# Mutating a minibinder against a Rosistilla transposase family protein

The target is a transposase family protein from Rosistilla.

Target sequence: MEFDPNYGETTVKLPAAGSLLSVLAAIPDERGRKGRRHSLAAMQAAIICGLLTGAKGCTAIAQWLHDRHPEFWRSISFTRRPPISNCFRVALLGLPPETRENAVRAWVTQ

Starting binder: MSEEERELERLEREFDRLYRRALRKGRRMVRAGGGDEAMPEAAHYFFQKFVALNPIARRIRELRRILQ

Predicted structure:
Amino acid sequence: MEFDPNYGETTVKLPAAGSLLSVLAAIPDERGRKGRRHSLAAMQAAIICGLLTGAKGCTAIAQWLHDRHPEFWRSISFTRRPPISNCFRVALLGLPPETRENAVRAWVTQ
Amino acid sequence: MSEEERELERLEREFDRLYRRALRKGRRMVRAGGGDEAMPEAAHYFFQKFVALNPIARRIRELRRILQ
Repeated sequence: MEFDPNYGETTVKLPAAGSLLSVLAAIPDERGRKGRRHSLAAMQAAIICGLLTGAKGCTAIAQWLHDRHPEFWRSISFTRRPPISNCFRVALLGLPPETRENAVRAWVTQ
Repeated sequence: MSEEERELERLEREFDRLYRRALRKGRRMVRAGGGDEAMPEAAHYFFQKFVALNPIARRIRELRRILQ
């Protein structure tokens, strides 16, 4: 396996990411046209990863993703550089409503 | 305080407890598995636990509508 010798990411297959992405891809994408620059499943996967790293909000998630090797964020289906702005709010709308509401609440209440 | 208010407070505490437990375990999985290598499995685990909270979250939302 060819990889960047300084990054364990290139030797890591994302076996659960394939399973996670399949589950997320089954969620209907009900976004309006301006919200569709990136795959909804990819943004939702990034949100979940962000929660596990302690990131709060879109800026922290985007910074965390940009700090990863490009192979990593491409493995979760970003076909271009991940967003650095407010677009992750729209991705939360694709989660089950109760899950979305409580994720936002947990981030706000610390 | 009404019965609905007591139930809402209890459910909010239970949701926060279960959410924090799932988050701590997901974060432990990442640390134990070497960070980015373990992230996909940890994210899948956490998402499953997060979605499993939906019945509690649904009742909380219903109670908030009743009490507004």

All structures and binding outcomes here are computed predictions, not laboratory measurements.

## The start of helix 2 and the polar contacts

With M39G and V51N, would you expect a stronger or weaker binder than the starting design?

Prediction: Much weaker. Binder M39, early in helix 2, nestles against target C49, L52 and W64, while V51 only grazes target T99. The mutant cannot be placed reliably on the target. Glycine removes a hydrophobic side chain and tends to loosen helices, a plausible cause, though V51N may contribute.

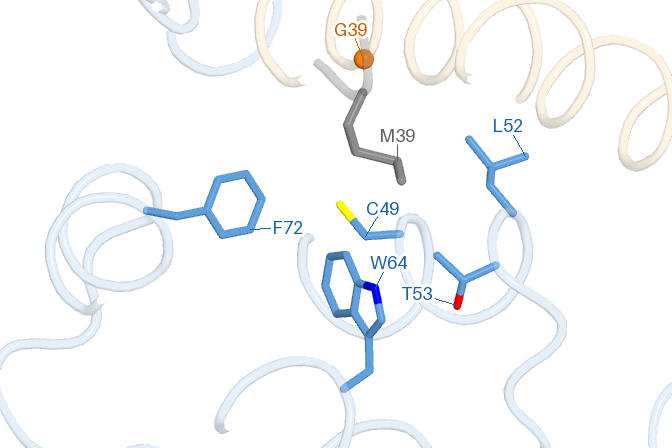
M39G overlaid on the earlier pose near target C49, L52 and W64, with the old side chain gray, the new one orange and target residues blue. The close-ups each come from a single predicted structure, whose polar contacts are dashed; the text counts only contacts that most of the models share.

Is any binding penalty expected from R27K and D36Y?

Prediction: Yes, a penalty. In the current lead, still the starting design, R27 on helix 1 hydrogen-bonds to the backbone of target L51, and D36 forms a salt bridge with target R68. Lysine offers fewer hydrogen-bonding options and tyrosine lacks the charge, but their contacts are uncertain.

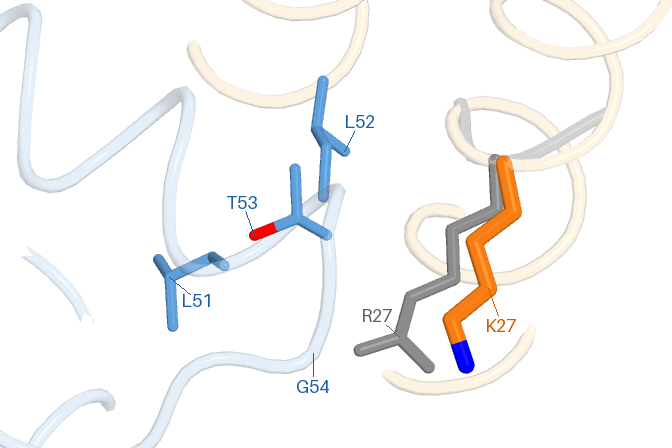
R27K overlaid on the earlier pose beside target L51 and L52.

Is it true that P40V with R58N would impair modelled recognition of the target?

Prediction: True, recognition suffers. Binder P40 rests on target A17, and R58, farther along helix 2, pairs with target E98. No dependable pose emerges. Neutral asparagine cannot keep that salt bridge, which may be part of the cost.

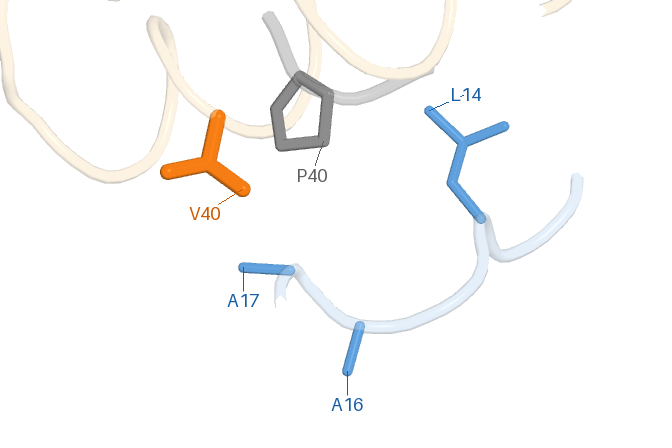
P40V with target L14, A16 and A17.

I need predicted binding at least as good as the current lead's. Does E12K with D36I clear that bar?

Prediction: No, it falls short. Binder E12, on helix 1, has no lasting target contact, while isoleucine at 36 gives up the charge that pairs with target R68. That loss may matter, although the mutant's placement is unresolved.

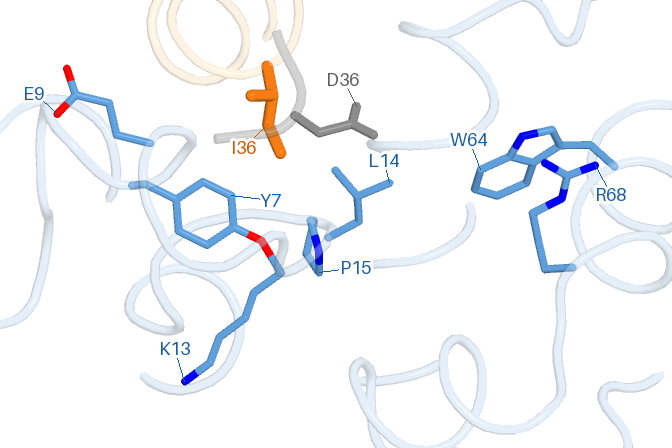
D36I with target residues including W64 and R68.

Do F15K and H44V improve predicted recognition?

Prediction: No, it is about unchanged, and neither mutation is kept. Binder F15 lies against target N102, whereas K15 sits near the like charge of target R105. On helix 2, H44 touches target S19, whereas V44 meets target L20. A hydrophobic gain might offset charge repulsion, or both changes might matter little.

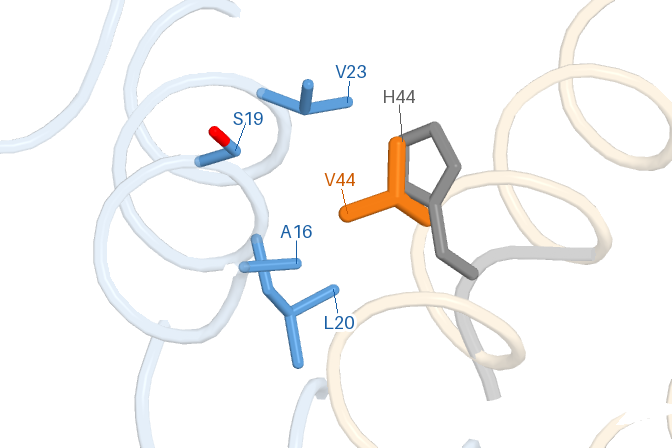
H44V with target S19, L20 and V23.

## The hydrophobic face of helix 2 and its surroundings

Do A42I and F50A leave modelled binding better or worse than the current lead's?

Prediction: Far worse. Binder A42 only brushes target L52, but F50 covers target T99 and A103. The mutant has no clear bound position. Alanine may leave that patch underfilled, and isoleucine may crowd position 42.

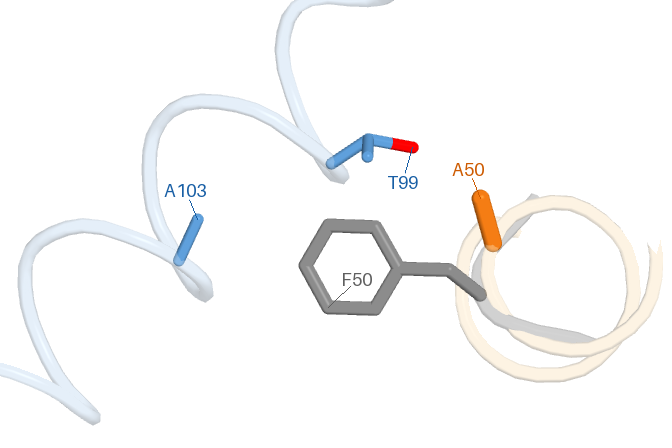
F50A overlaid on the earlier pose beside target T99 and A103.

With P40E and H44F, would you expect a stronger or weaker binder?

Prediction: Much weaker. Binder P40 and H44 touch target A17 and S19, respectively, and their replacements cannot be located with confidence. Glutamate may be a poor partner for nonpolar A17, and the larger ring at 44 may fit badly.

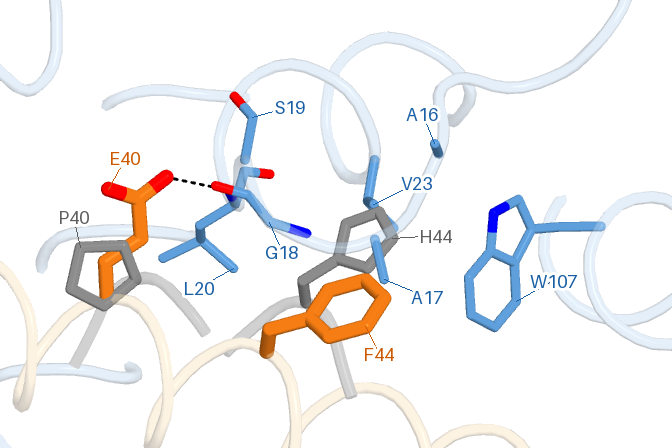
H44F and P40E with target A17, S19, L20 and V23.

Is any binding penalty expected from P40F and F46W?

Prediction: Yes, a large one. In the current lead, P40 meets target A17 and F46 lies across target L51 and L52. Both replacements add aromatic bulk, but without a trustworthy pose this mutant alone cannot show which is responsible.

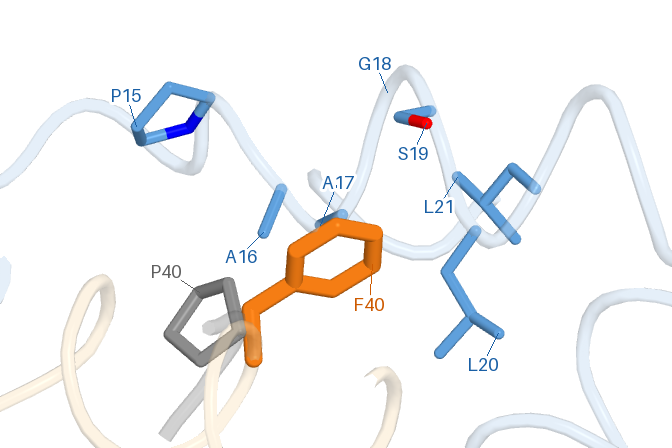
P40F overlaid on the earlier pose near target A16, A17 and L20.

Is it true that D36T with F47N would impair modelled recognition?

Prediction: True, and severely. Binder F47 sits among target L20, V23, L24 and I48, a greasy patch ill suited to polar asparagine. Threonine at 36 also forfeits the salt bridge to target R68. Both could contribute, though the new contacts are unknown.

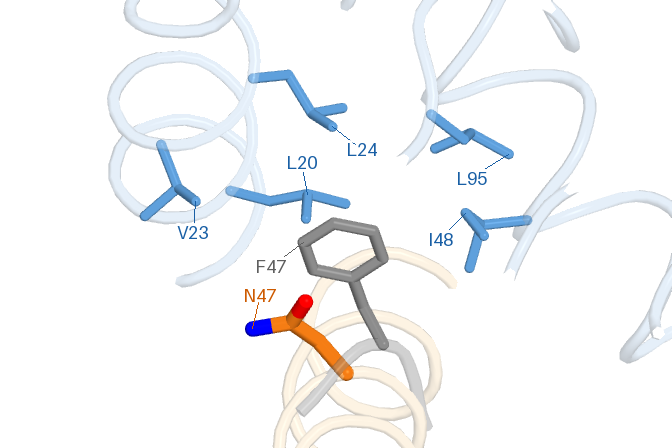
F47N overlaid on the earlier pose among target L20, V23, L24 and I48.

Is the mutant with D16L and E37F expected to bind at least as well as the current lead?

Prediction: No, it falls far short. Binder D16, on helix 1, forms a salt bridge with target R105, and E37, on helix 2, leans on target V12. The mutant finds no convincing pose. Losing the charge pair or adding a rigid ring at 37 could be the reason.

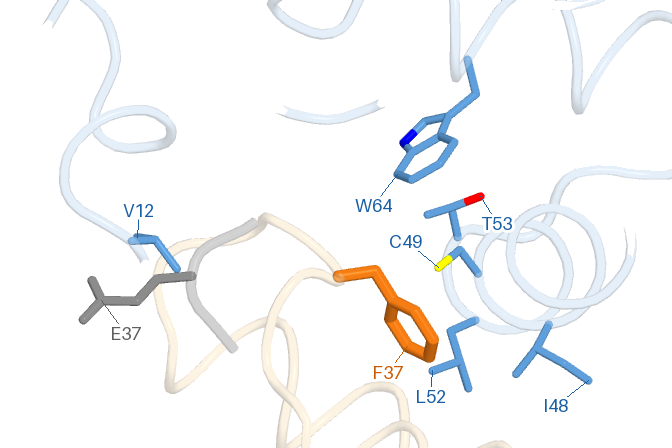
E37F overlaid on the earlier pose with target V12, L52 and W64.

Do E12K and P40F improve predicted recognition?

Prediction: Yes, greatly, and this mutant becomes the current lead. Binder position 12 still makes no lasting contact. Where proline reaches only target A17, F40 spans A16, A17, C49, F72, S75 and I76, a largely hydrophobic pocket that suits an aromatic ring. Binder Y19, A43 and H44 gain contact with target W107, L20 and V23, respectively, while binder M39 leaves target L52 and binder F47 leaves target L20.

Filling the pocket is a plausible explanation, though neither mutation is tested alone. The result also casts suspicion on F46W in the earlier pairing with P40F.

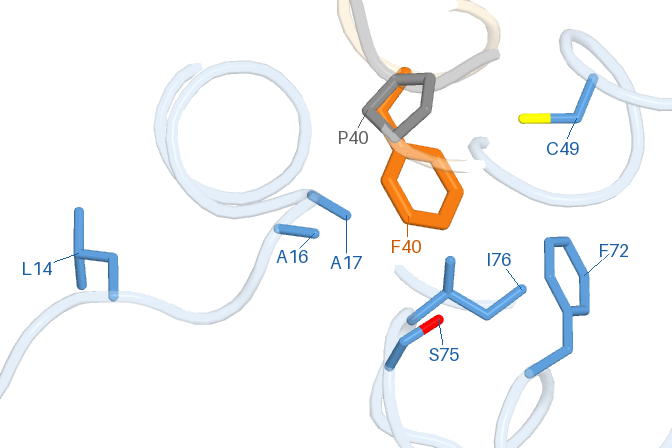
P40F with target A16, A17, C49, F72, S75 and I76.

## The target's C-terminal helix and the patch around its L52

Do Y19L and F50L leave modelled binding better or worse than the current lead's?

Prediction: Far better, and both are carried forward. On helix 1, Y19 touches target A106 and W107, whereas L19 touches R105 and A106. On helix 2, L50 keeps F50's contacts with target N102 and A103, drops T99 and W107, and adds a backbone hydrogen bond to N102.

Binder D16 pairs with target R105, as in the starting design, and binder R20 and F47 reach target T109 and T99, respectively. The leucines, smaller but still hydrophobic, may let the binder settle more snugly against this target helix.

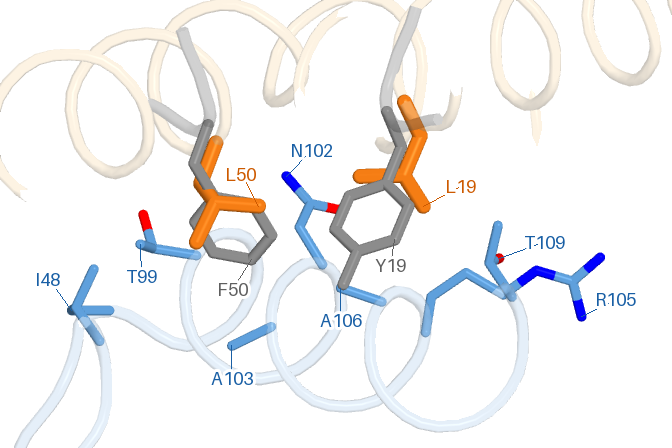
F50L and Y19L with target N102, A103, R105 and A106.

With R20L and L53F, would you expect a stronger or weaker binder?

Prediction: Much weaker. Binder R20 lies against target T109, and L53, on helix 2, just skims target N102. The mutant's placement is uncertain, and these modest contacts do not explain so large a drop.

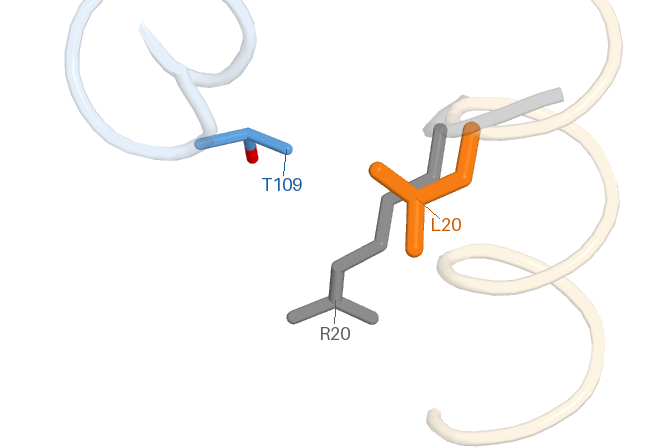
R20L overlaid on the earlier pose beside target T109.

Is any binding penalty expected from V30W and E37N?

Prediction: Yes, a heavy one. Binder V30, on helix 1, fits against target L52, while E37 now hardly reaches target A16. No reliable complex emerges. Tryptophan may be too large for valine's place, though an effect of E37N cannot be excluded.

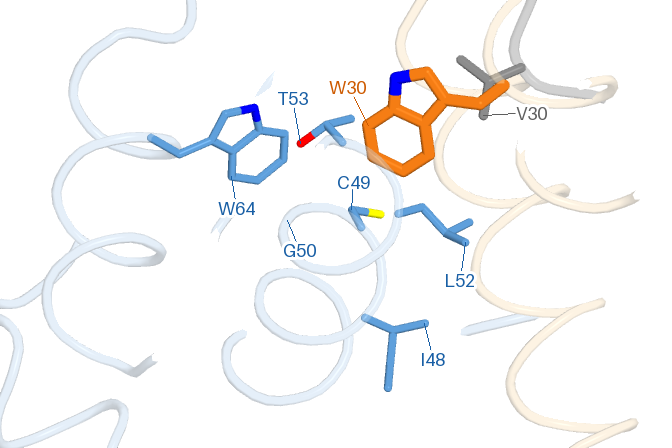
V30W overlaid on the earlier pose near target L52, T53 and W64.

Is it true that F15N with V51L would impair modelled recognition?

Prediction: Not true. Recognition improves, and both mutations join the current lead. Binder F15 rests against target N102 and R105, whereas N15 hydrogen-bonds to N102, plausibly a better match for this polar edge. Binder L51 grazes target T99, as valine does, and also V23.

Binder L50 gains contact with target T99 but loses its backbone hydrogen bond to N102. Binder H44 leaves target V23, and binder N54 loses its bond to the backbone of target T99. The two mutations' shares cannot be separated.

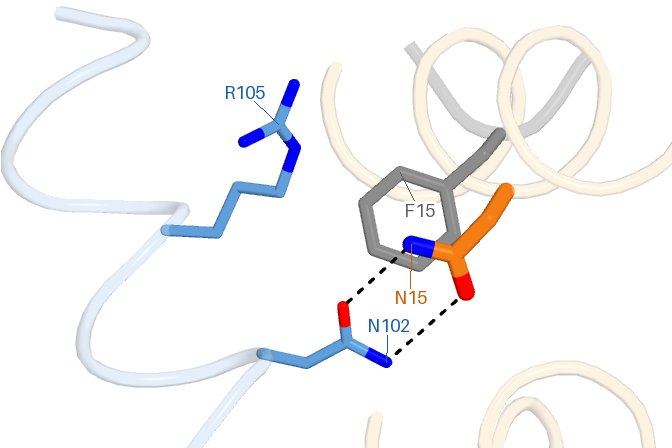
F15N with target N102 and R105.

I need predicted binding that at least matches the current lead's. Does H44A with N54H deliver it?

Prediction: No, it falls short. Binder A44 keeps H44's contact with target L20 but loses S19, and neighboring A43 also reaches L20. Binder H54 retains N54's contact with target E98 and hydrogen bond to T99, and adds P96. With so much preserved, the contacts do not clearly explain the decline.

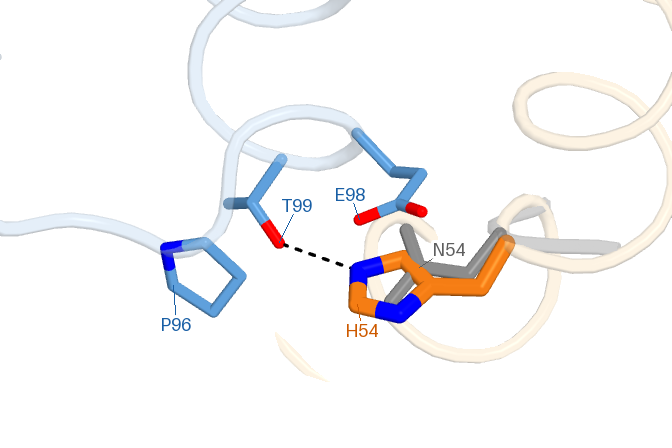
N54H with target P96, E98 and T99, the earlier binder overlaid on the new pose.

Do L23M and F46W improve predicted recognition?

Prediction: No, it worsens sharply. Binder L23, on helix 1, touches target A106, and F46 covers target L51 and L52. The new contacts are unresolved. Both mutants containing F46W fare very badly, suggesting that tryptophan is too bulky here, though each carries another mutation.

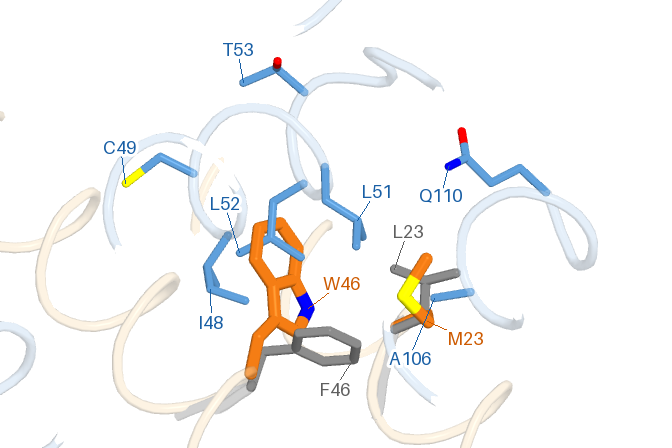
F46W and L23M overlaid on the earlier pose near target L51, L52 and A106.

Do A42L and L50V leave modelled binding better or worse than the current lead's?

Prediction: Far worse. Binder A42 lightly touches target L52, and L50 sits against target T99, N102 and A103. The mutant cannot be positioned with confidence. Valine is shorter and less suited to helices than leucine, while leucine may crowd position 42. As with A42I and F50A, enlarging 42 and shrinking 50 cannot be told apart.

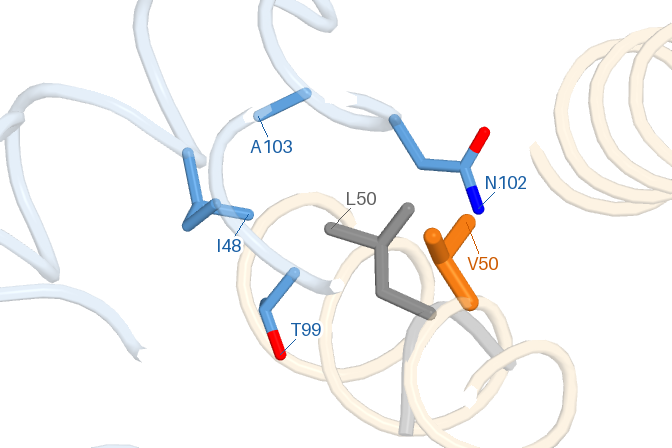
L50V overlaid on the earlier pose near target T99, N102 and A103.

## The whole interface

The best design carries E12K, F15N, Y19L, P40F, F50L and V51L. It is predicted to bind far better than the starting design, and its interface is modelled with confidence.

Final binder: MSEEERELERLKRENDRLLRRALRKGRRMVRAGGGDEAMFEAAHYFFQKLLALNPIARRIRELRRILQ

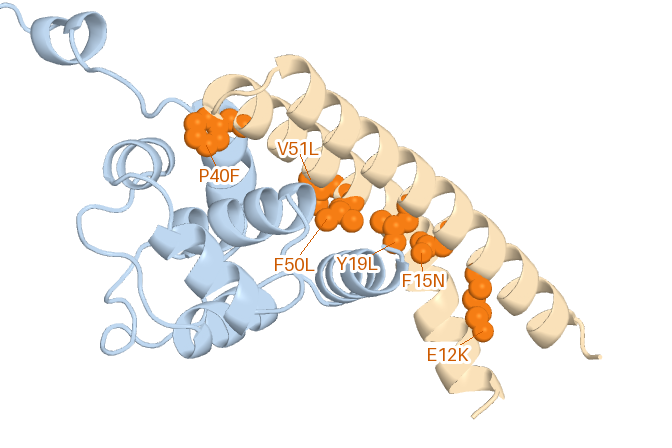
The final complex, with the target pale blue, the binder pale orange and side chains that differ from the start as orange spheres.

What does this target want from a binder?

The predictions favor a hydrophobic face on helix 2. Binder M39 lies against target C49 and W64, F40 fills the pocket lined by target A17, F72 and I76, F46 covers target L51 and L52, and F47 meets target V23, L24 and I48. Against the target's C-terminal helix, they favor leucines at binder 19 and 50, taken together, over aromatic rings.

Around this core, the favored design uses polar side chains. Binder N15, R27 and N54 hydrogen-bond to target N102, the L51 and L52 backbone, and T99, respectively. Binder D16, R58 and R61 form salt bridges with target R105, E98 and E101.

Because the mutations come in pairs, the cautions are inferences. The predictions argue against glycine at binder 39, glutamate at 40, asparagine at 47, tryptophan at 30 or 46, a larger 42 combined with alanine or valine at 50, and removing the charges at 16, 20, 36, 37 or 58.